# Nanobody design against a transglycosylase SLT domain-containing protein

The target is a transglycosylase SLT domain-containing protein from Terriglobia.

Target sequence: MRKLITSGMFVMGIVSLPVSMSLSQARTTPSSDYRNDPRLQTLRNFFSKAECPAAKYSEAFLEAADAYELDWRLLPSLSFVESTGGKSARFNNLFGWDSGRAHFPNPIAAIHAVGYKLANSILYKDKSLDRLLATYNPKLEYAQKVKSVMRRISPSE

Starting nanobody, numbered sequentially: QVQLVETGGGLVQPGGSLRLSCAASGFNFSRLYMGWARQVPGKGLEWVSYISKDGSTYYQDSVKGRFTISRDNAKSTVYLQMNSLKPEDTAVYYCATAAPIGEDEPLMLSWGQGTQVTVSS

Modelled complex:
């Protein structure tokens, strides 16, 4: 159970994070470029208004969106639909990955793992938003729910 | 198509050197951490070294002073210069791309098929 080697970790023969490393590893994330980005406050406001735990990860959502070239509203909206922005998440699984069975060391890992897969997996790469969402969850109304949340975060032109 | 292709492994005597190269494609190379992990026989996978998108480097204690990681964003290539090799460095070495996740070690996102390094006395 602690090994967290699940089919939902996924990606191309990924080996789980069991690297036996020194505690002195640097966490050198560069200074945030998002402190003055209006998207950051927009996400924080959206999640905070709904009392979602995900509000404190708003910067990580933007970092992942930019790194993986995704619409910045997509990952927040998926987490909202799947776990109400973390309210019902277990194992830091904000996105309901692997039918809720996926385990992540922290929510930032979940954001990056899912974002990377949406951008790079053959299942999702180069799909329109509707096709991507239908692949993510085949229920007919799913894509409409996610797009509705995306508009609540910020109306897109 | 995410592709990570390692080259430069082989058989070397203790005290020798090897230079590993990794050609990457199919993802936004310049926005991610790159690194080298290894699978030592009979042990699990471990990070050897990783390098941030801005060039900051990290090494596990057992390789500090002997190994040097570098990246060339223009060529989407990462390198591992391995000097003063020891028998305990014998492993399959994987090039990997990764994401920072706060204070924890980077999350490995993809890796290649690996290249064998054998240090035999």
């Amino acid at each position: 159970m602690r090994k967290l080697i699940t089919s939902g970790m996924f990606v191309m023969g990924i080996v789980s994070l069991p690297v036996s490393m020194s505690l002195s590893q640097a966490r050198t994330t560069p200074s945030s470029d998002y402190r003055n980005d209006p998207r950051l406050q927009t996400l924080r406001n959206f999640f905070s208004k709904a009392e979602c735990p995900a509000a404190k990860y708003s910067e990580a959502f933007l970092e992942a969106a930019d790194a993986y070239e995704l619409d910045w509203r997509l990952l927040p909206s998926l987490s909202f639909v799947e776990s109400t922005g973390g309210k019902s998440a277990r194992f830091n699984n904000l996105f309901g990955w692997d039918s809720g069975r996926a385990h992540f060391p922290n929510p930032i890992a979940a954001i990056h793992a899912v974002g990377y897969k949406l951008a790079n997996s053959i299942l999702y790469k180069d799909k329109s938003l509707d096709r991507l969402l239908a692949t993510y969850n085949p229920k007919l109304e799913y894509a409409q729910k996610v797009k509705s949340v995306m508009r609540r975060i910020s109306p897109s032109e | 198509q995410v592709q990570l292709v390692e080259t430069g492994g082989g058989l070397v005597q203790p005290g020798g050197s090897l230079r590993l190269s990794c050609a990457a494609s199919g993802f936004n190379f310049s926005r991610l951490y790159m690194g080298w992990a290894r699978q030592v026989p009979g042990k699990g996978l471990e990070w050897v070294s990783y390098i941030s998108k801005d060039g900051s480097t990290y090494y596990q204690d057992s390789v500090k002073g002997r190994f040097t990681i570098s990246r060339d964003n223009a060529k989407s290539t990462v390198y591992l210069q391995m000097n003063s090799l020891k028998p305990e460095d014998t492993a399959v070495y994987y090039c990997a791309t990764a994401a920072p996740i706060g204070e924890d070690e980077p999350l490995m996102l993809s890796w290649g098929q690996g290249t064998q390094v054998t240090v035999s006395s």

All structures and outcomes here come from computation, not from measurement.

## Design 1

What does S110A, in the nanobody's CDR3, do to the starting design?

Prediction: Predicted affinity is about the same, so the start remains the running best. Serine rests against target Y116 and hydrogen-bonds to it, whereas alanine lacks the hydroxyl and only grazes it. The pose shifts and binder V2 reaches that tyrosine, which may offset the loss.

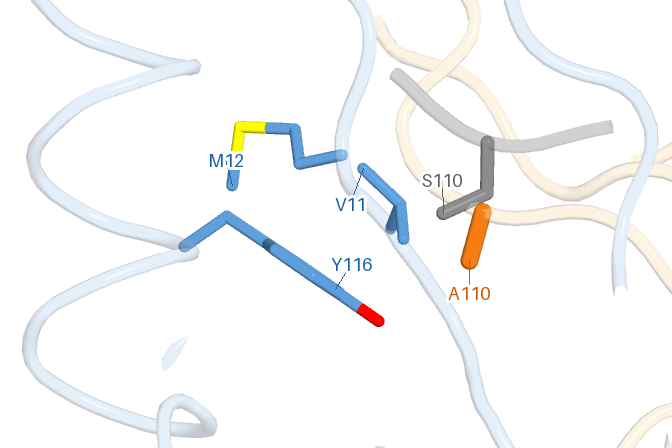
S110A with target V11, M12 and Y116, showing the old side chain in gray, the new one in orange and target residues in blue. In every panel, a dashed line is a polar contact in that particular model; the text counts only contacts that most of the models share.

## Design 2

How does L32N in CDR1 fare?

Prediction: Predicted affinity is far lower, and the mutation is dropped. Leucine lies against target Y68 and Y116, and the variant has no reliable pose. In this setting, a polar amide is probably a poor substitute for hydrophobic contact with two aromatic rings.

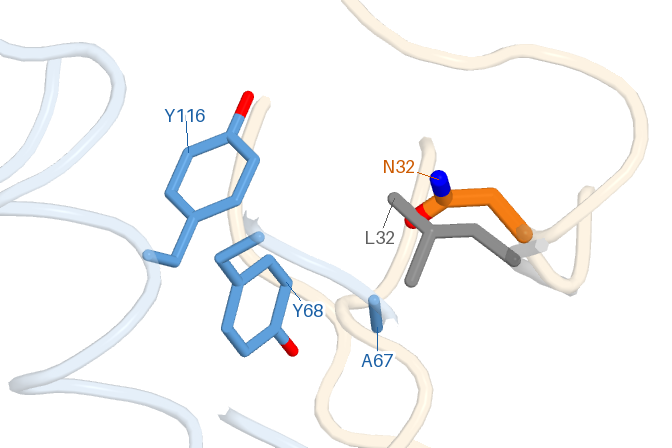
L32N overlaid on the earlier pose, with target A67, Y68 and Y116.

## Design 3

What follows from N28T/P100R, in CDR1 and CDR3?

Prediction: The pair gives much lower predicted affinity and is set aside. Binder N28 only brushes target A67 and E69, as binder P100 does target I108 and H112. These faint contacts do not explain the drop, and the variant cannot be placed with confidence.

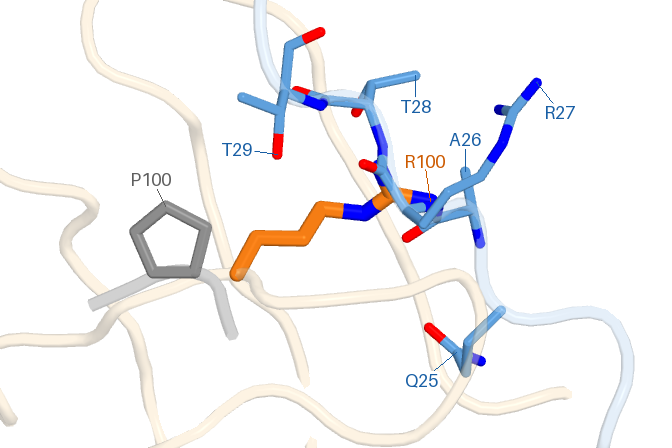
P100R overlaid on the earlier pose, with target Q25 through T29.

## Design 4

How does R31G/L107E, also in CDR1 and CDR3, compare?

Prediction: Predicted affinity falls sharply, leaving the running best unchanged. Binder R31 meets target A67, and binder L107 sits against target helix residues A109 and A113. No dependable pose emerges afterward. A charge beside those alanines may be costly, but glycine also removes a contacting side chain.

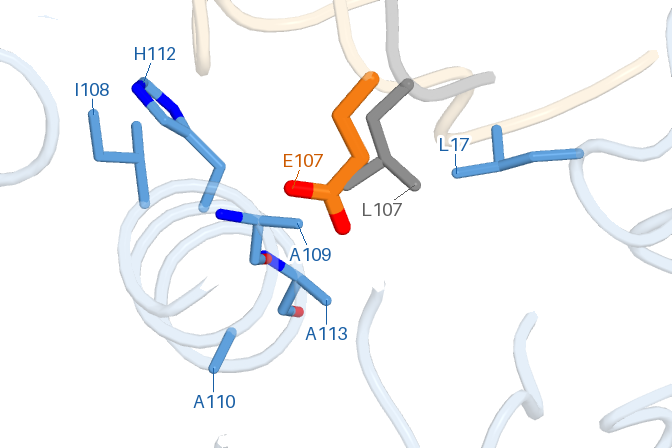
L107E overlaid on the earlier pose, with target A109, H112 and A113.

## Design 5

What happens with P100L/E103P/M108L, all in CDR3?

Prediction: Predicted affinity is higher, and this becomes the running best. Binder L108 settles against target L17, where methionine only skimmed target I14 and V15. Binder P103 meets target R27, whereas glutamate had no steady partner. Position 100 still just grazes target I108 and H112.

The pose shifts, and binder L107 loses target A113. Added nonpolar contact may explain the gain, though no single mutation can be credited.

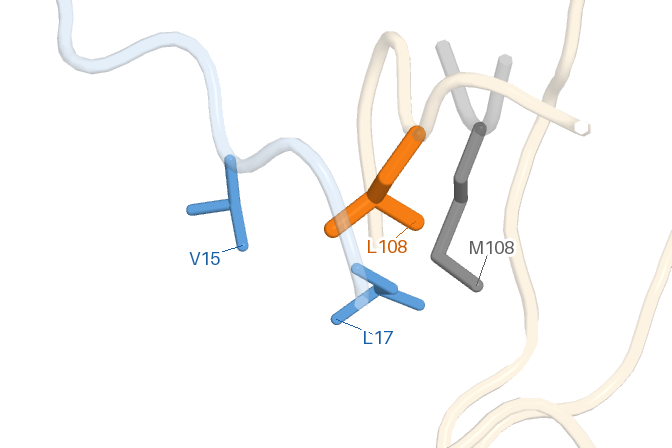
M108L with target V15 and L17.

## Design 6

What is the effect of Y58V/L109F/S110M, spanning CDR2 and CDR3?

Prediction: Predicted affinity is far lower than for design 5, which stays. Binder Y58 contacts target M21 and Q25, while binder L109 and S110 lie against target Y116, the serine with a hydrogen bond. The variant has no trustworthy pose. Two larger side chains may crowd that tyrosine, and losing the CDR2 ring could also matter.

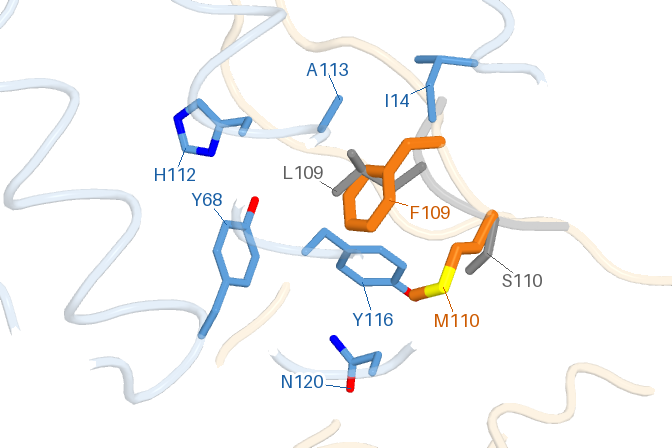
L109F/S110M overlaid on the earlier pose, with target Y68, H112 and Y116.

## Design 7

Where does Y50I/L107G, in CDR2 and CDR3, lead?

Prediction: It leads to much lower predicted affinity, so neither mutation is kept. Binder Y50 leans on target M21, and binder L107 bridges target I14, S16 and A109. Glycine would leave that space empty, a plausible cost, but the variant's pose is uncertain and Y50I may contribute.

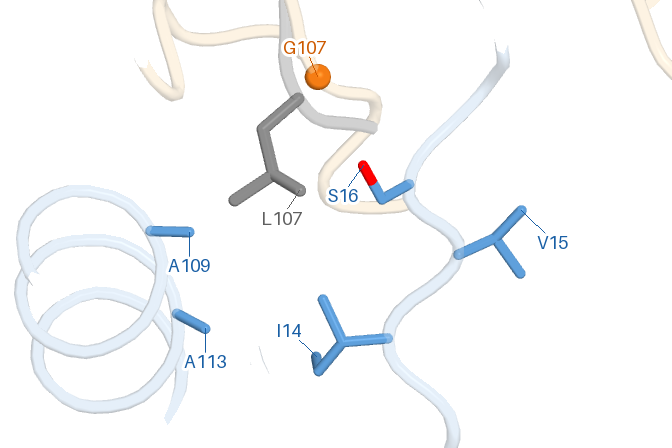
L107G overlaid on the earlier pose, with target I14, S16 and A109.

## Design 8

How does G26T/D104Y/S110I, in CDR1 and CDR3, perform?

Prediction: Predicted affinity drops steeply, and design 5 stands. The backbone of binder G26 hydrogen-bonds to target K125, binder D104 brushes target V19 and L23, and binder S110 bonds to target Y116. All three replacements add bulk, and isoleucine cannot make serine's bond. Without a credible new pose, the cause stays open.

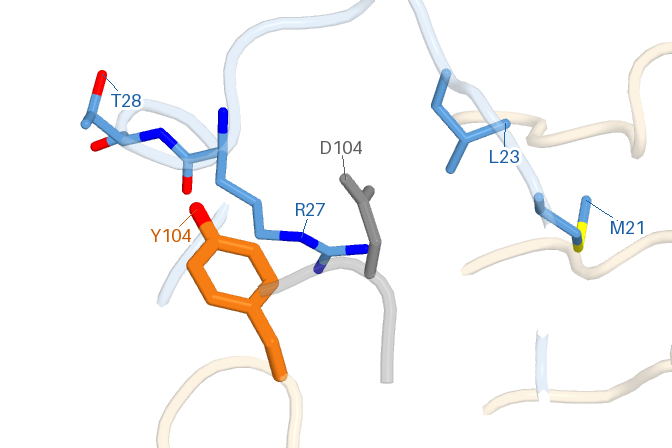
D104Y overlaid on the earlier pose, with target M21, L23 and R27.

## Design 9

What does P106V in CDR3 change?

Prediction: This mutation raises predicted affinity and is carried forward. Valine keeps proline's contact with target V19 and adds a backbone-to-backbone hydrogen bond with target strand residue L17. Unlike proline, valine has a backbone NH and favors extended strands, which likely helps the chains pair.

Elsewhere, binder E105 gains a hydrogen bond to target S16, binder L107 regains target A113, and binder L32 loses target Y116.

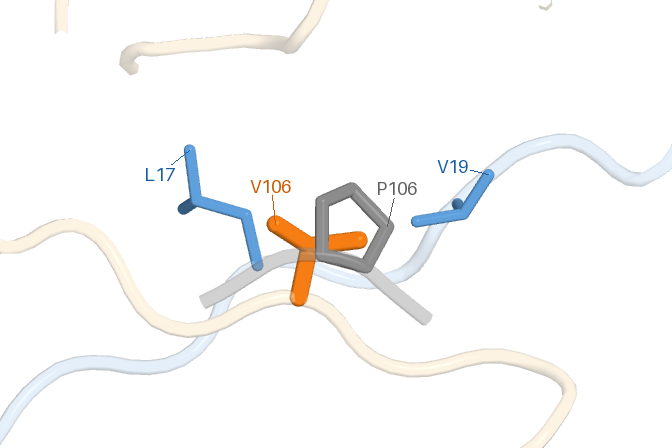
P106V with target L17 and V19.

## Design 10

What comes of D54G/D104N/E105S, in CDR2 and CDR3?

Prediction: Predicted affinity hardly changes, so design 9 remains the running best. Binder position 54 loses a faint contact with target T28, position 104 moves its backbone bond from target V19 to L17, and position 105 gives up its bond to target S16.

In the shifted pose, binder V106 pairs with the backbone of target V15, and binder Y50 and V106 both rest on target L17. The new pairing may compensate for the old.

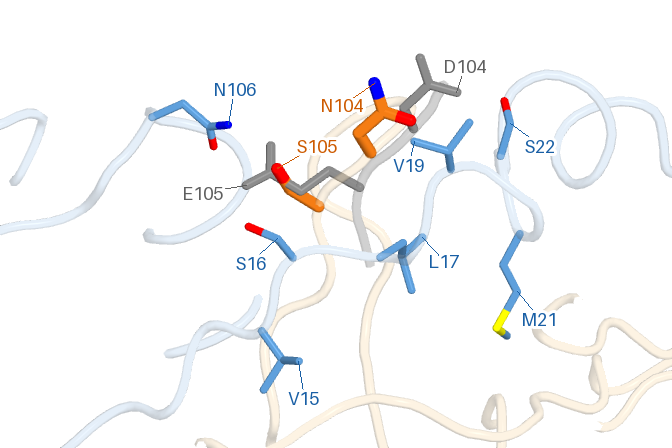
D104N/E105S with target V15, S16, L17 and V19.

## Design 11

How does D54N/I101D, in the same two loops, turn out?

Prediction: Far lower predicted affinity rules this pair out. Binder D54 scarcely reaches target T28, but binder I101 nestles against target I108 and A109 while its backbone bonds to target N106. A carboxylate on that hydrophobic patch is the likelier problem, although it is not tested alone and the variant lacks a reliable pose.

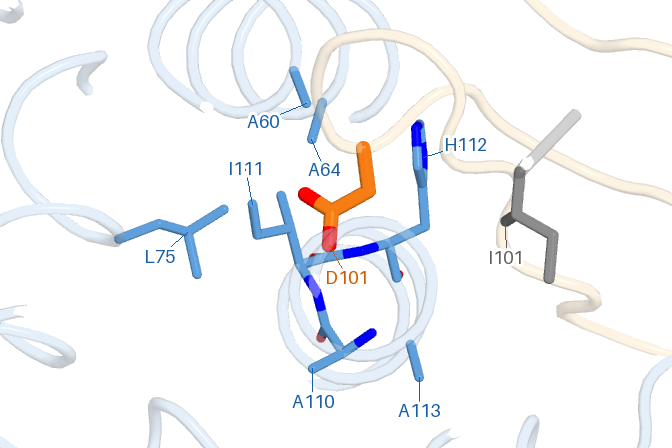
I101D overlaid on the earlier pose, with target A110 through A113.

## Design 12

What does N28K/A99S, in CDR1 and CDR3, bring?

Prediction: Predicted affinity is lower, and the pair is discarded. At binder position 28, a hydrogen bond to target E69 becomes a salt bridge, and serine at 99 keeps alanine's contact with target H112. However, the pose shifts, separating binder W47 from target L17 and breaking binder E105's bond to target S16. Those losses may outweigh the new charge pair.

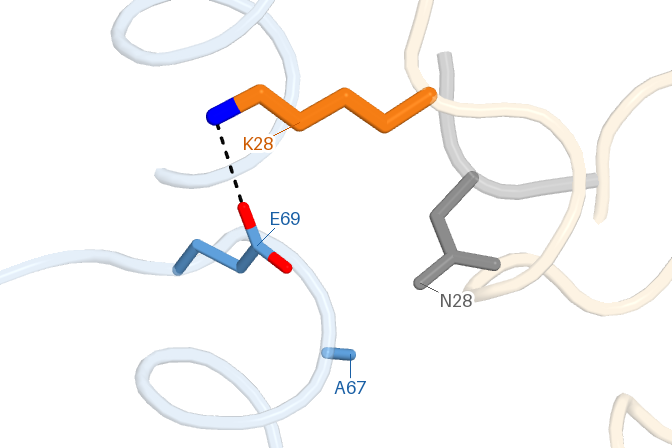
N28K with target A67 and E69.

## Design 13

What happens when L32N/T97V alters CDR1 and CDR3?

Prediction: Higher predicted affinity makes this the running best. Binder N32 trades leucine's contact with target Y68 for a hydrogen bond to the backbone of target A67. Binder V97 replaces threonine's hydrogen bond to target Y116 with nonpolar contact. Binder L109 now reaches target Y68 and binder K53 bonds to target S32, while binder L107 loses target A113.

L32N alone was strongly unfavorable in design 2. Here binder V97 and L109 may cover the two tyrosines in leucine's place, though the mutations kept in between could also account for the difference.

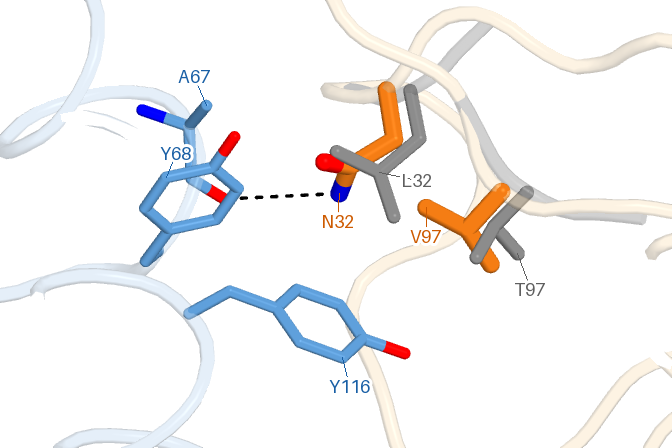
L32N/T97V with target A67, Y68 and Y116.

## Design 14

How does F27S/A99L/V106H, in CDR1 and CDR3, compare?

Prediction: Predicted affinity is much lower, so design 13 stays. Binder F27 grazes target N120, binder A99 fits against target H112, and binder V106 engages target L17 and V19. The variant cannot be positioned reliably. Leucine may be too large at 99, but either accompanying mutation could disturb its own loop.

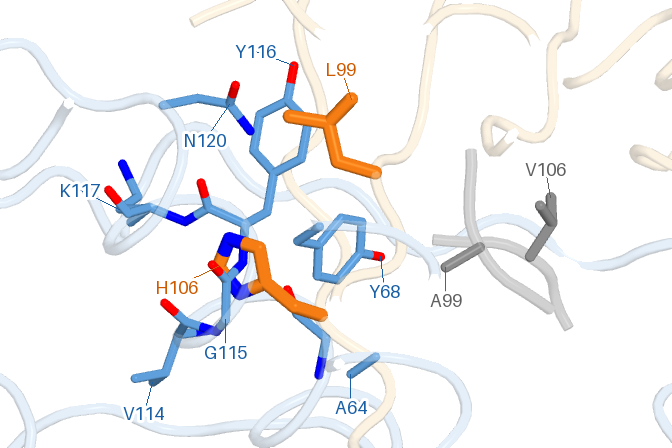
A99L/V106H overlaid on the earlier pose, with target Y68, H112 and Y116.

## Design 15

What results from D54S/I101V/L109M, in CDR2 and CDR3?

Prediction: The result is lower predicted affinity, and nothing is kept. Binder V101 and M109 retain their predecessors' nonpolar contacts and add target H112, but position 101 loses its backbone bond to target N106. Binder position 54 loses light contact with target R27, T29 and P30.

The shifted pose adds contacts for binder L107 and W111 but breaks binder K53's bond to target S32. Extra packing apparently does not repay the lost hydrogen bonds.

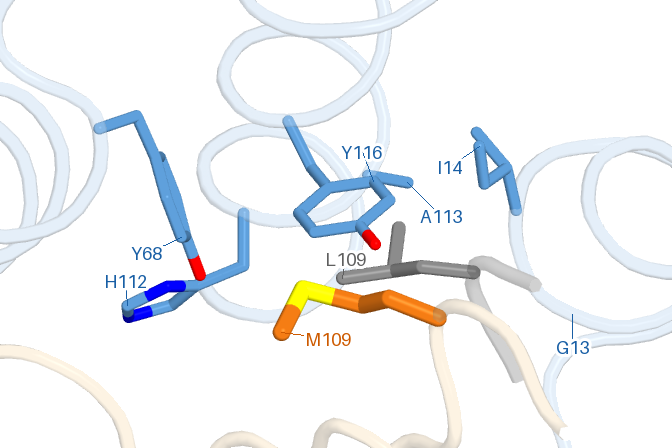
L109M with target Y68, H112 and Y116.

## Design 16

What does Y58G in CDR2 do?

Prediction: Predicted affinity stays roughly level, and design 13 is retained. Tyrosine lies against target M21, while glycine only skims target S22. The ring's contact with this target loop therefore seems to contribute little.

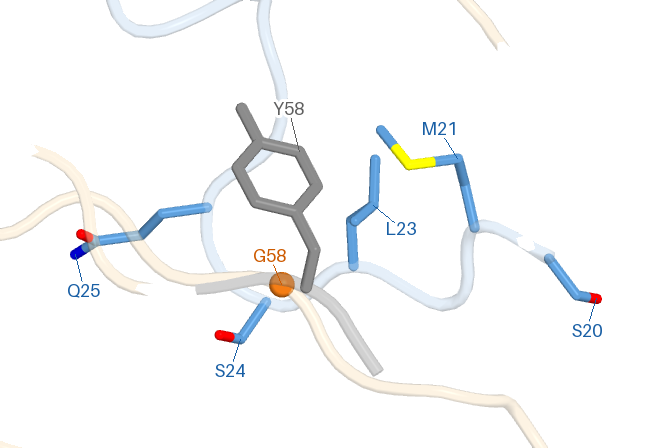
Y58G with target S20, M21 and Q25.

## Design 17

How does G26D/R31L/P103L, in CDR1 and CDR3, fare?

Prediction: Predicted affinity is far lower, and the set is dropped. Binder R31 forms a salt bridge with target E69 and bonds to the backbone of target D66. Binder G26 only brushes target N120 and K125, as binder P103 does target V19. Losing arginine's polar contacts is a plausible cause, but it is not isolated and no dependable pose emerges.

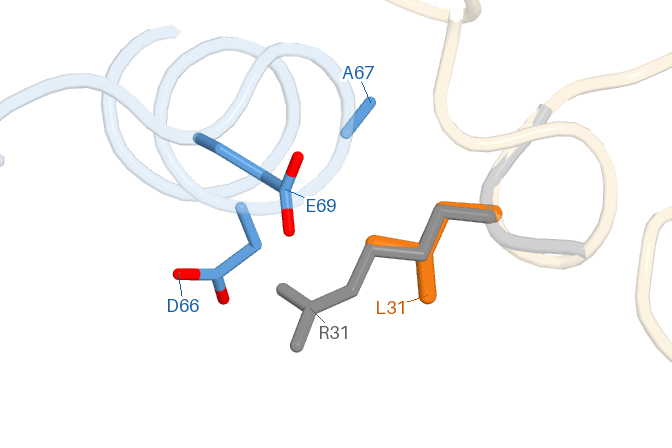
R31L overlaid on the earlier pose, with target D66, A67 and E69.

## Design 18

What is the effect of A99M/L109F in CDR3?

Prediction: Predicted affinity falls far below the running best, and neither mutation is kept. Binder A99 sits against target H112, and binder L109 against target Y68 and Y116. The variant has no credible pose. Larger side chains may overfill this surface, consistent with designs 6 and 14, though neither position is tested alone.

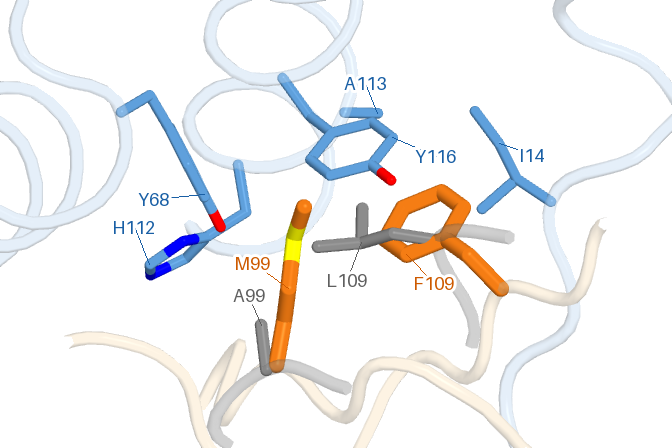
A99M/L109F overlaid on the earlier pose, with target Y68, H112 and Y116.

## What this target wants from a binder

Design 13 is the overall best, with far higher predicted affinity than the start and a confidently modelled interface. It carries L32N/T97V/P100L/E103P/P106V/M108L.

Final sequence: QVQLVETGGGLVQPGGSLRLSCAASGFNFSRNYMGWARQVPGKGLEWVSYISKDGSTYYQDSVKGRFTISRDNAKSTVYLQMNSLKPEDTAVYYCAVAALIGPDEVLLLSWGQGTQVTVSS

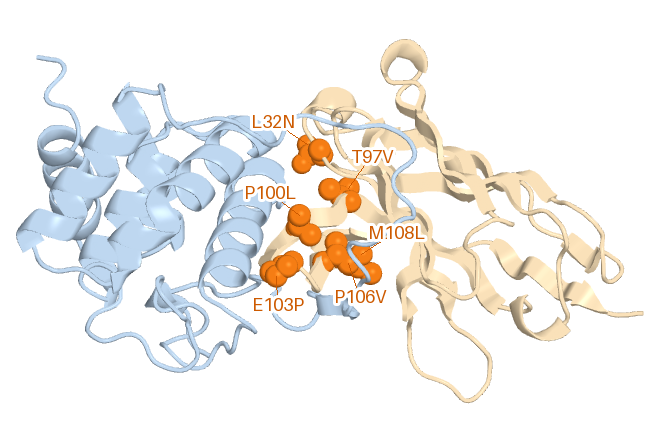
The final complex, with the target in pale blue, the binder in pale orange and side chains that differ from the start as orange spheres.

The predictions favor a CDR3 that pairs with the target's backbone: binder D104, V106 and L108 bond to target V19, L17 and V15, respectively. Valine in place of proline at 106 is the only gain traced to a single mutation.

Against the target's helices, they favor nonpolar side chains of modest size. Binder A99 suits target H112, binder I101 and L107 share target A109, and binder V97 and L109 cover target Y116. In CDR1, they favor polar partners for target D66, A67 and E69, supplied by binder N28, R31 and N32. That last asparagine is supported only alongside V97 and the other CDR3 changes.

The predictions disfavor designs with acidic residues at binder 101 or 107, glycine at 107, bulky residues at 99 or 110, phenylalanine at 109, or no arginine at 31, although all of these warnings come from combined mutations. Trimming binder Y58 or S110 makes little predicted difference in the settings tested.